# Designing a Nanobody Against Xenopus Matrix Remodeling-Associated Protein 8

The target was the Ig-like V-type domain of matrix remodeling-associated protein 8 from Xenopus laevis.

Target sequence: PESVVVSVTNISTHVGDQGFLTCESYRMVWTQDNLMDRQRVVHWDLYNSQGVYRGERLLDMFSAGEQRIYKDYNQRRISVSESAFQDGNFSLVIKDVSMIDQGLYSCNLHHHYCHLDETVRVQLNIT

The site consisted mostly of loops, including target residues E24 to W30 and G88 to N89, bordered by strands and a helical turn. The binder was a 113-residue nanobody, numbered here sequentially, as is the target.

Starting binder: DVQLQASGGGSVQAGGSLRLSCVASQNILSTYIMGWYRQVPGSQRERVALIGRRGTGYAGSVEGRFTISRDNAKNSIYLQMNNLKPEDSAVYYCRASGPKSYWGQGTQVTVSS

Backbone model:
Amino acid sequence: PESVVVSVTNISTHVGDQGFLTCESYRMVWTQDNLMDRQRVVHWDLYNSQGVYRGERLLDMFSAGEQRIYKDYNQRRISVSESAFQDGNFSLVIKDVSMIDQGLYSCNLHHHYCHLDETVRVQLNIT
Amino acid sequence: DVQLQASGGGSVQAGGSLRLSCVASQNILSTYIMGWYRQVPGSQRERVALIGRRGTGYAGSVEGRFTISRDNAKNSIYLQMNNLKPEDSAVYYCRASGPKSYWGQGTQVTVSS
Repeated sequence: PESVVVSVTNISTHVGDQGFLTCESYRMVWTQDNLMDRQRVVHWDLYNSQGVYRGERLLDMFSAGEQRIYKDYNQRRISVSESAFQDGNFSLVIKDVSMIDQGLYSCNLHHHYCHLDETVRVQLNIT
Repeated sequence: DVQLQASGGGSVQAGGSLRLSCVASQNILSTYIMGWYRQVPGSQRERVALIGRRGTGYAGSVEGRFTISRDNAKNSIYLQMNNLKPEDSAVYYCRASGPKSYWGQGTQVTVSS
């Protein structure tokens, strides 16, 4: 089935500041820590104003704790809490934002085993 | 920095009730995910209950017996613990998770047979 969009927010961040893009879930299906169950993942995607792509994958994190950051320039810039699958805080931190960071972000929570999806969207405006 | 102060622990007989409180030093409850965790010596901290802007979640072992709640005006969250069992004995910690994460100091809960 389609992803359930559970919230859409709009935030503004000044150039050079830290962006905090909130994504949270209270359901225990997302926050149970079972290392043998690698079926839970959070994806952060960015839909830039350029519009050509379905979305640019920025970051993945699996319930087993492995995190991938897809662009070199983001390797020290973006993060999600290491304890996201324990406390439900899947928010994206972006250091030192610039105009290239402006766009619509999508936080996608996916559980392969249960076929569950949740989506949170954040419009980031840079000022 | 945010400081969290947990209280309300104590000793109780099995089947009894306790209410834990956690007071935040700043107005963060509307933007942070709050939670209760517990730990027995020699084990990792166990997730007990979460409360956020849109709902709550509970560990299976406490669902139906424990209730997490909040009072935004008092910057406080609570954990009402009913029908307590000896296996609920632990140090209970509150946590706030947002842009940064903060832990409270623990409060001891002891349930006697």

All structures and outcomes were computed, and none was measured. Each round modified the incumbent, the best design up to that point, which at first had no reliably modelled pose.

## Round 1: G55->T

Against the incumbent, the CDR2 variant G55->T was predicted to be the weaker binder. Threonine added a branched side chain to a flexible position, but neither design docked convincingly, so no contact explained the decline.

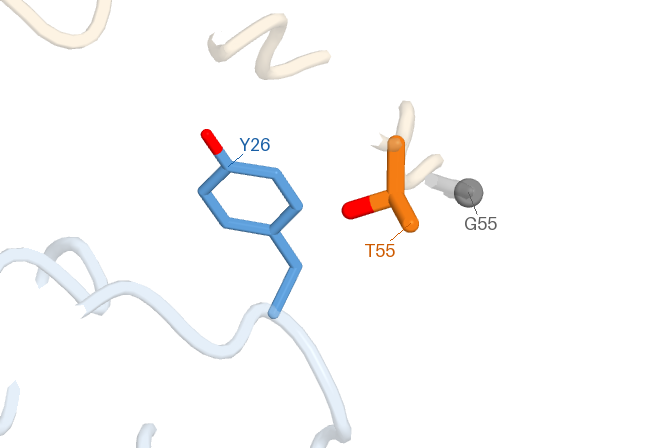
G55->T near target Y26, with the old side chain gray, the new one orange and target residues blue. In every panel, a dashed line is a polar contact in that particular model; the text counts only contacts that most of the models share.

## Round 2: R53->K

With R53->K in CDR2, the binder was expected to bind about equally well. The positive charge was conserved. The backbone of K53 hydrogen-bonded to target Y26, whereas the arginine design had no dependable pose, but this brought no clear advantage and R53 stayed.

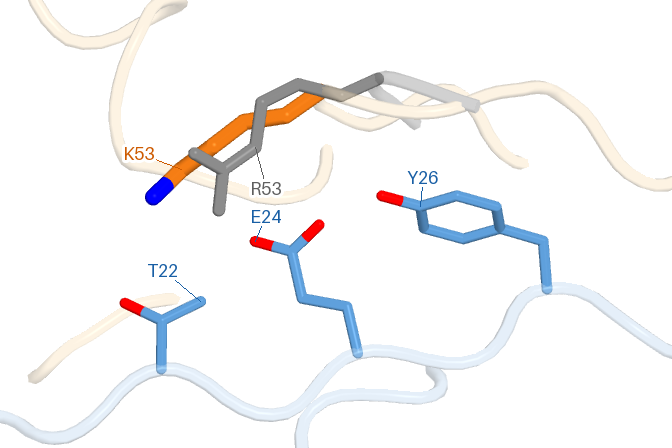
R53->K with target T22, E24 and Y26.

## Round 3: G52->R

The CDR2 substitution G52->R decreased predicted affinity. A long, charged side chain may have been hard to accommodate, although the pose was too uncertain before and after to tell. Glycine was retained.

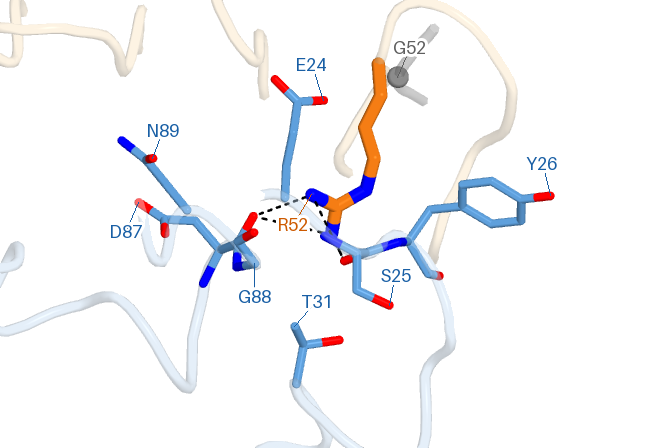
G52->R with target residues including E24, Y26 and D87.

## Round 4: R54->A and G57->S

Carrying both R54->A and G57->S in CDR2, the binder was predicted to bind better, and it became the incumbent. A defined pose emerged around target Y26. A54 packed against that tyrosine and hydrogen-bonded to it through its own backbone, while S57 packed against it and bonded to the tyrosine's backbone. This round alone could not divide the credit.

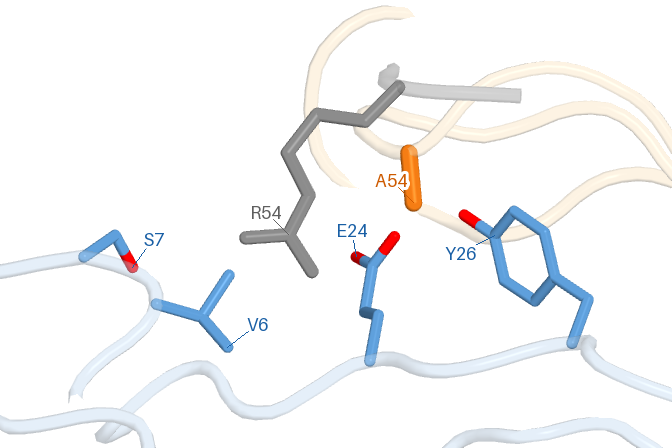
R54->A with target V6, S7, E24 and Y26.

## Round 5: S97->R

With S97->R in CDR3, computed binding went down sharply. Serine had hydrogen-bonded to target D87 and N89, and with arginine the pose became unreliable. An acidic neighbor might seem to invite arginine, but its length probably did not suit the space occupied by a small hydroxyl.

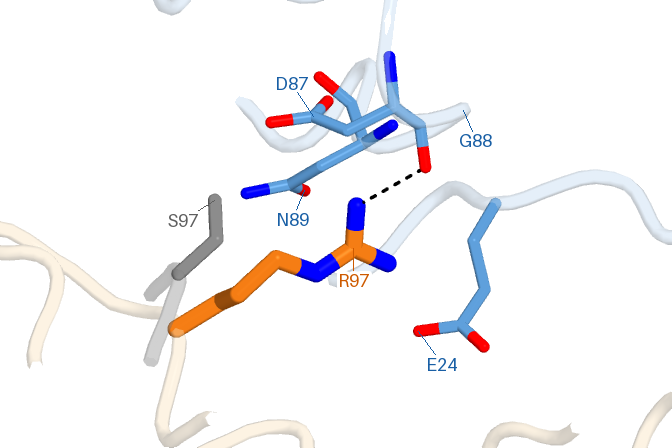
S97->R with target E24, D87, G88 and N89.

## Round 6: G55->L

Predicted binding worsened greatly with G55->L. Glycine had only grazed target Y26, and the leucine variant had no credible placement. Hydrophobic bulk alone was apparently not enough beside this aromatic ring, and the incumbent stood.

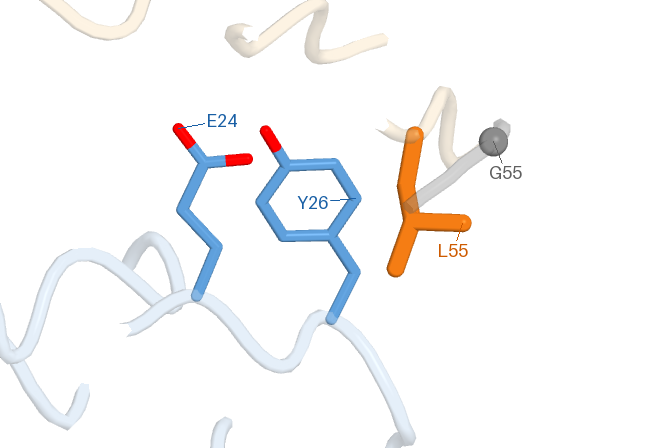
G55->L with target E24 and Y26.

## Round 7: S57->G

The reversion S57->G gave the stronger predicted binder and was kept. Position 57 gave up its hydrogen bond and packing at target Y26, now just brushing Y26 and W30. Meanwhile, binder framework residue R47 traded a hydrogen bond to target T31 for one to the V29 backbone, and packed against V29 and W30, which may have more than compensated.

The new incumbent differed from the start only by R54->A, isolating that substitution as beneficial.

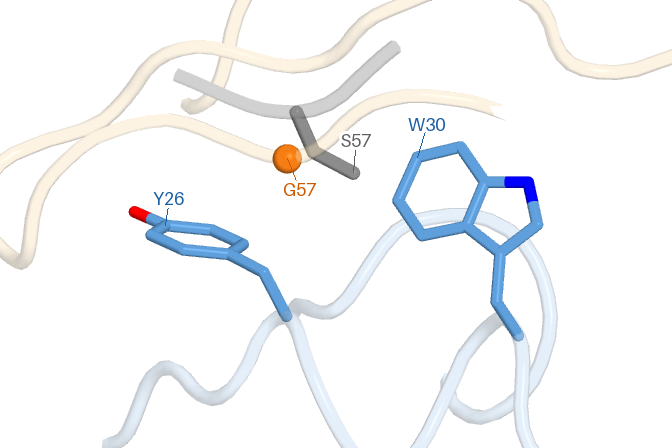
S57->G with target Y26 and W30.

## Round 8: A59->S

With A59->S in CDR2, the binder was expected to bind far worse. Alanine had rested against target W30, whereas the serine variant lacked a trustworthy pose. A nonpolar methyl group probably suited the indole ring better than a hydroxyl needing a partner.

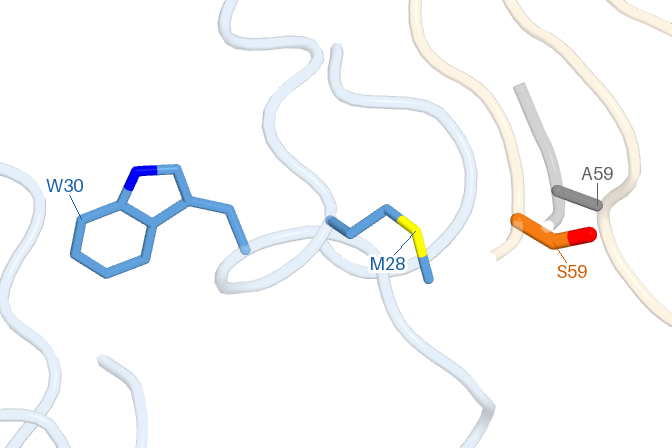
A59->S with target M28 and W30.

## Round 9: L50->P

The CDR2 substitution L50->P greatly decreased predicted affinity. Leucine had packed against target Y26, V29, W30 and D87; with proline, no dependable complex emerged. Proline likely removed that hydrophobic reach and, lacking a backbone NH, may also have distorted the binder.

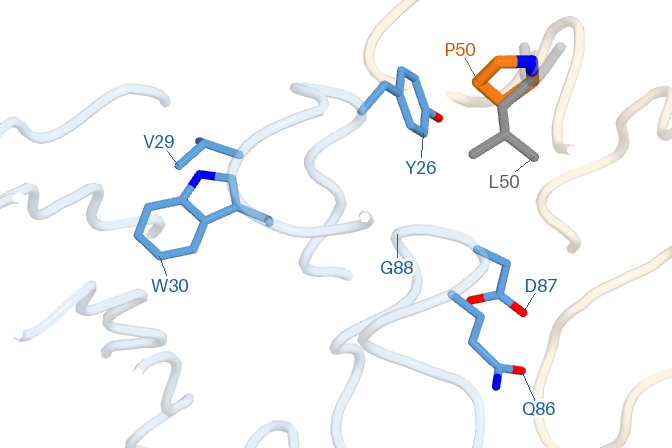
L50->P with target residues including Y26, V29, W30 and D87.

## Round 10: A54->N

Carrying A54->N, the binder was modelled as weaker than the incumbent. Alanine had packed against target Y26 and made a backbone hydrogen bond to E24. Asparagine lost the packing, and its backbone bonded to Y26 instead. Binder R47 also slipped from target V29 and W30 back to T31. Since alanine outperformed both arginine and asparagine, a small nonpolar residue seemed to fit best.

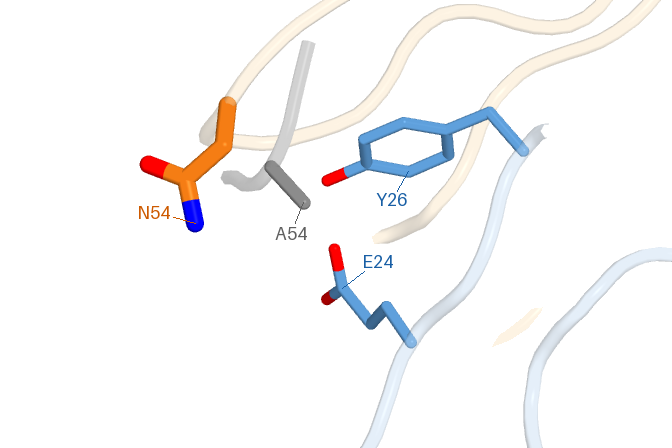
A54->N with target E24 and Y26.

## Round 11: G55->W

With G55->W, computed binding went up, giving a new incumbent. Where glycine had scarcely reached target Y26, tryptophan packed against it and hydrogen-bonded to E24. Y26 lost its packing with binder I33 and L50 and its bond to the G52 backbone, but the exchange was favorable overall. Unlike threonine or leucine, tryptophan offered a broad aromatic face together with an NH donor, plausibly serving both target residues at once.

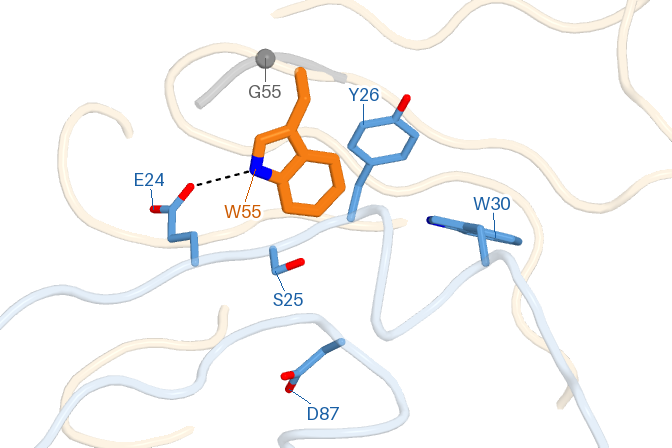
G55->W with target residues including E24, Y26 and W30.

## Round 12: S97->V

Predicted binding worsened with S97->V. Valine still lay against target D87 and N89, but could not reproduce serine's hydrogen bonds. Packing apparently did not repay the loss at these polar residues, so serine stayed.

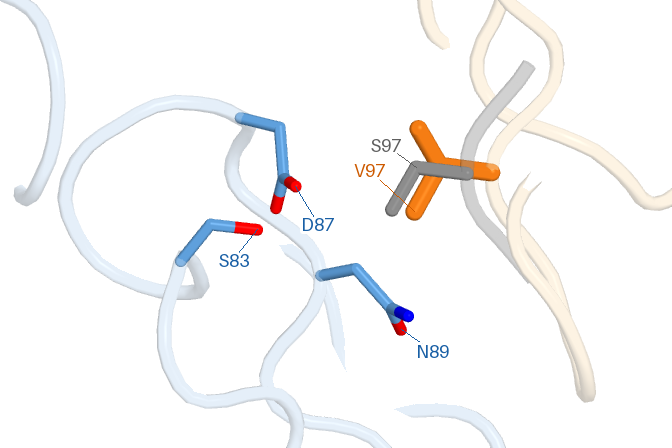
S97->V with target S83, D87 and N89.

## Round 13: W55->N

The W55->N variant was predicted to be a much weaker binder. Tryptophan's bond to target E24 and packing on Y26 gave way to an uncertain pose. Asparagine can also donate hydrogen bonds, so tryptophan's advantage probably depended on the reach and surface of its ring.

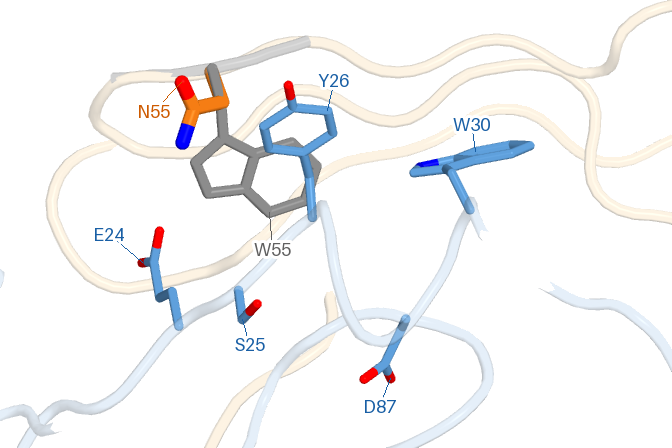
W55->N, laid onto the earlier design's pose, with target residues including E24 and Y26.

## Round 14: S97->N and P99->F

With S97->N and P99->F together in CDR3, the binder was expected to bind far worse. S97 had bonded to target D87 and N89, and P99 had packed against F20; the double variant could not be placed reliably. Both replacements were larger and may have crowded the interface, but neither could be blamed individually.

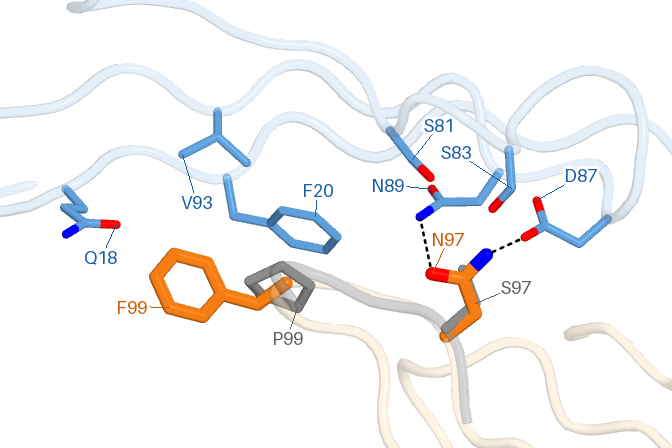
S97->N and P99->F with target residues including F20, D87 and N89.

## Round 15: S97->G

The substitution S97->G decreased predicted affinity. Glycine bonded to target N89 through its backbone, but the bond to D87 disappeared. Binder G98 switched its backbone bond from target N89 to S81, binder I33 shifted from G88 to D87, and binder P99 gained packing on V93. Smallness alone was insufficient, suggesting that serine's hydroxyl mattered.

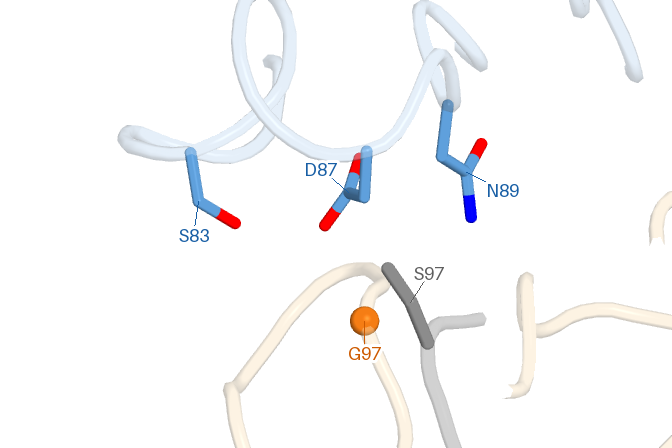
S97->G with target S83, D87 and N89.

## Round 16: R95->S

Carrying R95->S in CDR3, the binder was predicted to bind better, and it became the incumbent. Arginine had made a hydrogen bond to target S83 and a salt bridge with D87, while serine had no persistent target contact. The contacts therefore did not explain the gain. Possibly the cost of confining and desolvating arginine had outweighed its interactions.

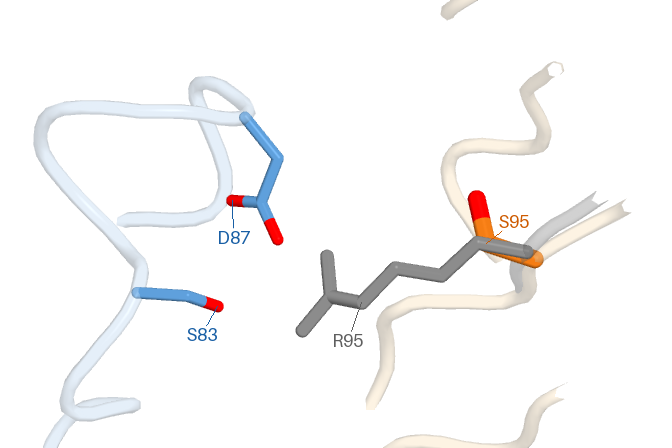
R95->S with target S83 and D87.

## Round 17: Y58->F and G98->L

With Y58->F in CDR2 and G98->L in CDR3, computed binding went down steeply. Position 58 only skimmed target W30 with either ring. G98 had made a backbone hydrogen bond to target N89, whereas leucine merely grazed F20, S81 and N89. Binder S97 now bonded to N89 through its backbone instead of its side chain. These shifts pointed toward position 98, but neither substitution was tested alone.

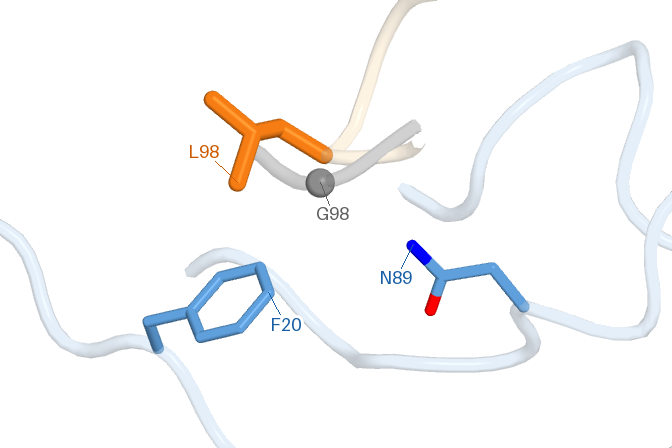
G98->L with target F20 and N89.

## The resulting design

The best design was the incumbent from round 16, carrying R54->A, G55->W and R95->S. It was predicted to bind far better than the start, with a confidently modelled interface.

Final binder: DVQLQASGGGSVQAGGSLRLSCVASQNILSTYIMGWYRQVPGSQRERVALIGRAWTGYAGSVEGRFTISRDNAKNSIYLQMNNLKPEDSAVYYCSASGPKSYWGQGTQVTVSS

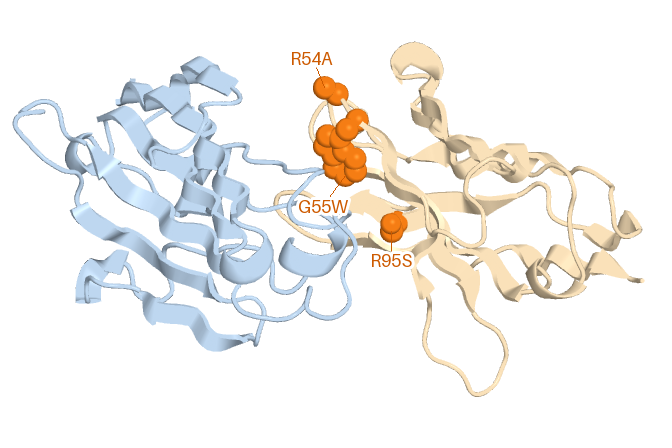
The whole final complex, with the target pale blue, the binder pale orange and side chains that differ from the start as orange spheres.

## What the target wants from a binder

At target E24 and Y26, the predictions favored tryptophan at binder position 55, combining a hydrogen bond with aromatic packing, next to a small alanine at 54. Binder R53 added packing and a backbone bond to E24, although lysine had done about as well in the starting design.

At target D87 and N89, they favored the small hydroxyl of binder S97, supported by the G98 backbone bond to N89. On either side, binder P99 packed against target F20, and I33 against E24, G88 and N89.

Around target W30, they favored nonpolar L50 and A59 in the binder, with glycine at 57. Framework R47 also packed against W30 and bonded to the backbone of target V29 and to Q86.

The predictions disfavored threonine, leucine or asparagine at binder position 55, arginine or asparagine at 54, proline at 50, serine at 59 and every tested replacement of S97. They also argued against arginine at 52 and 95, the latter despite its salt bridge to target D87.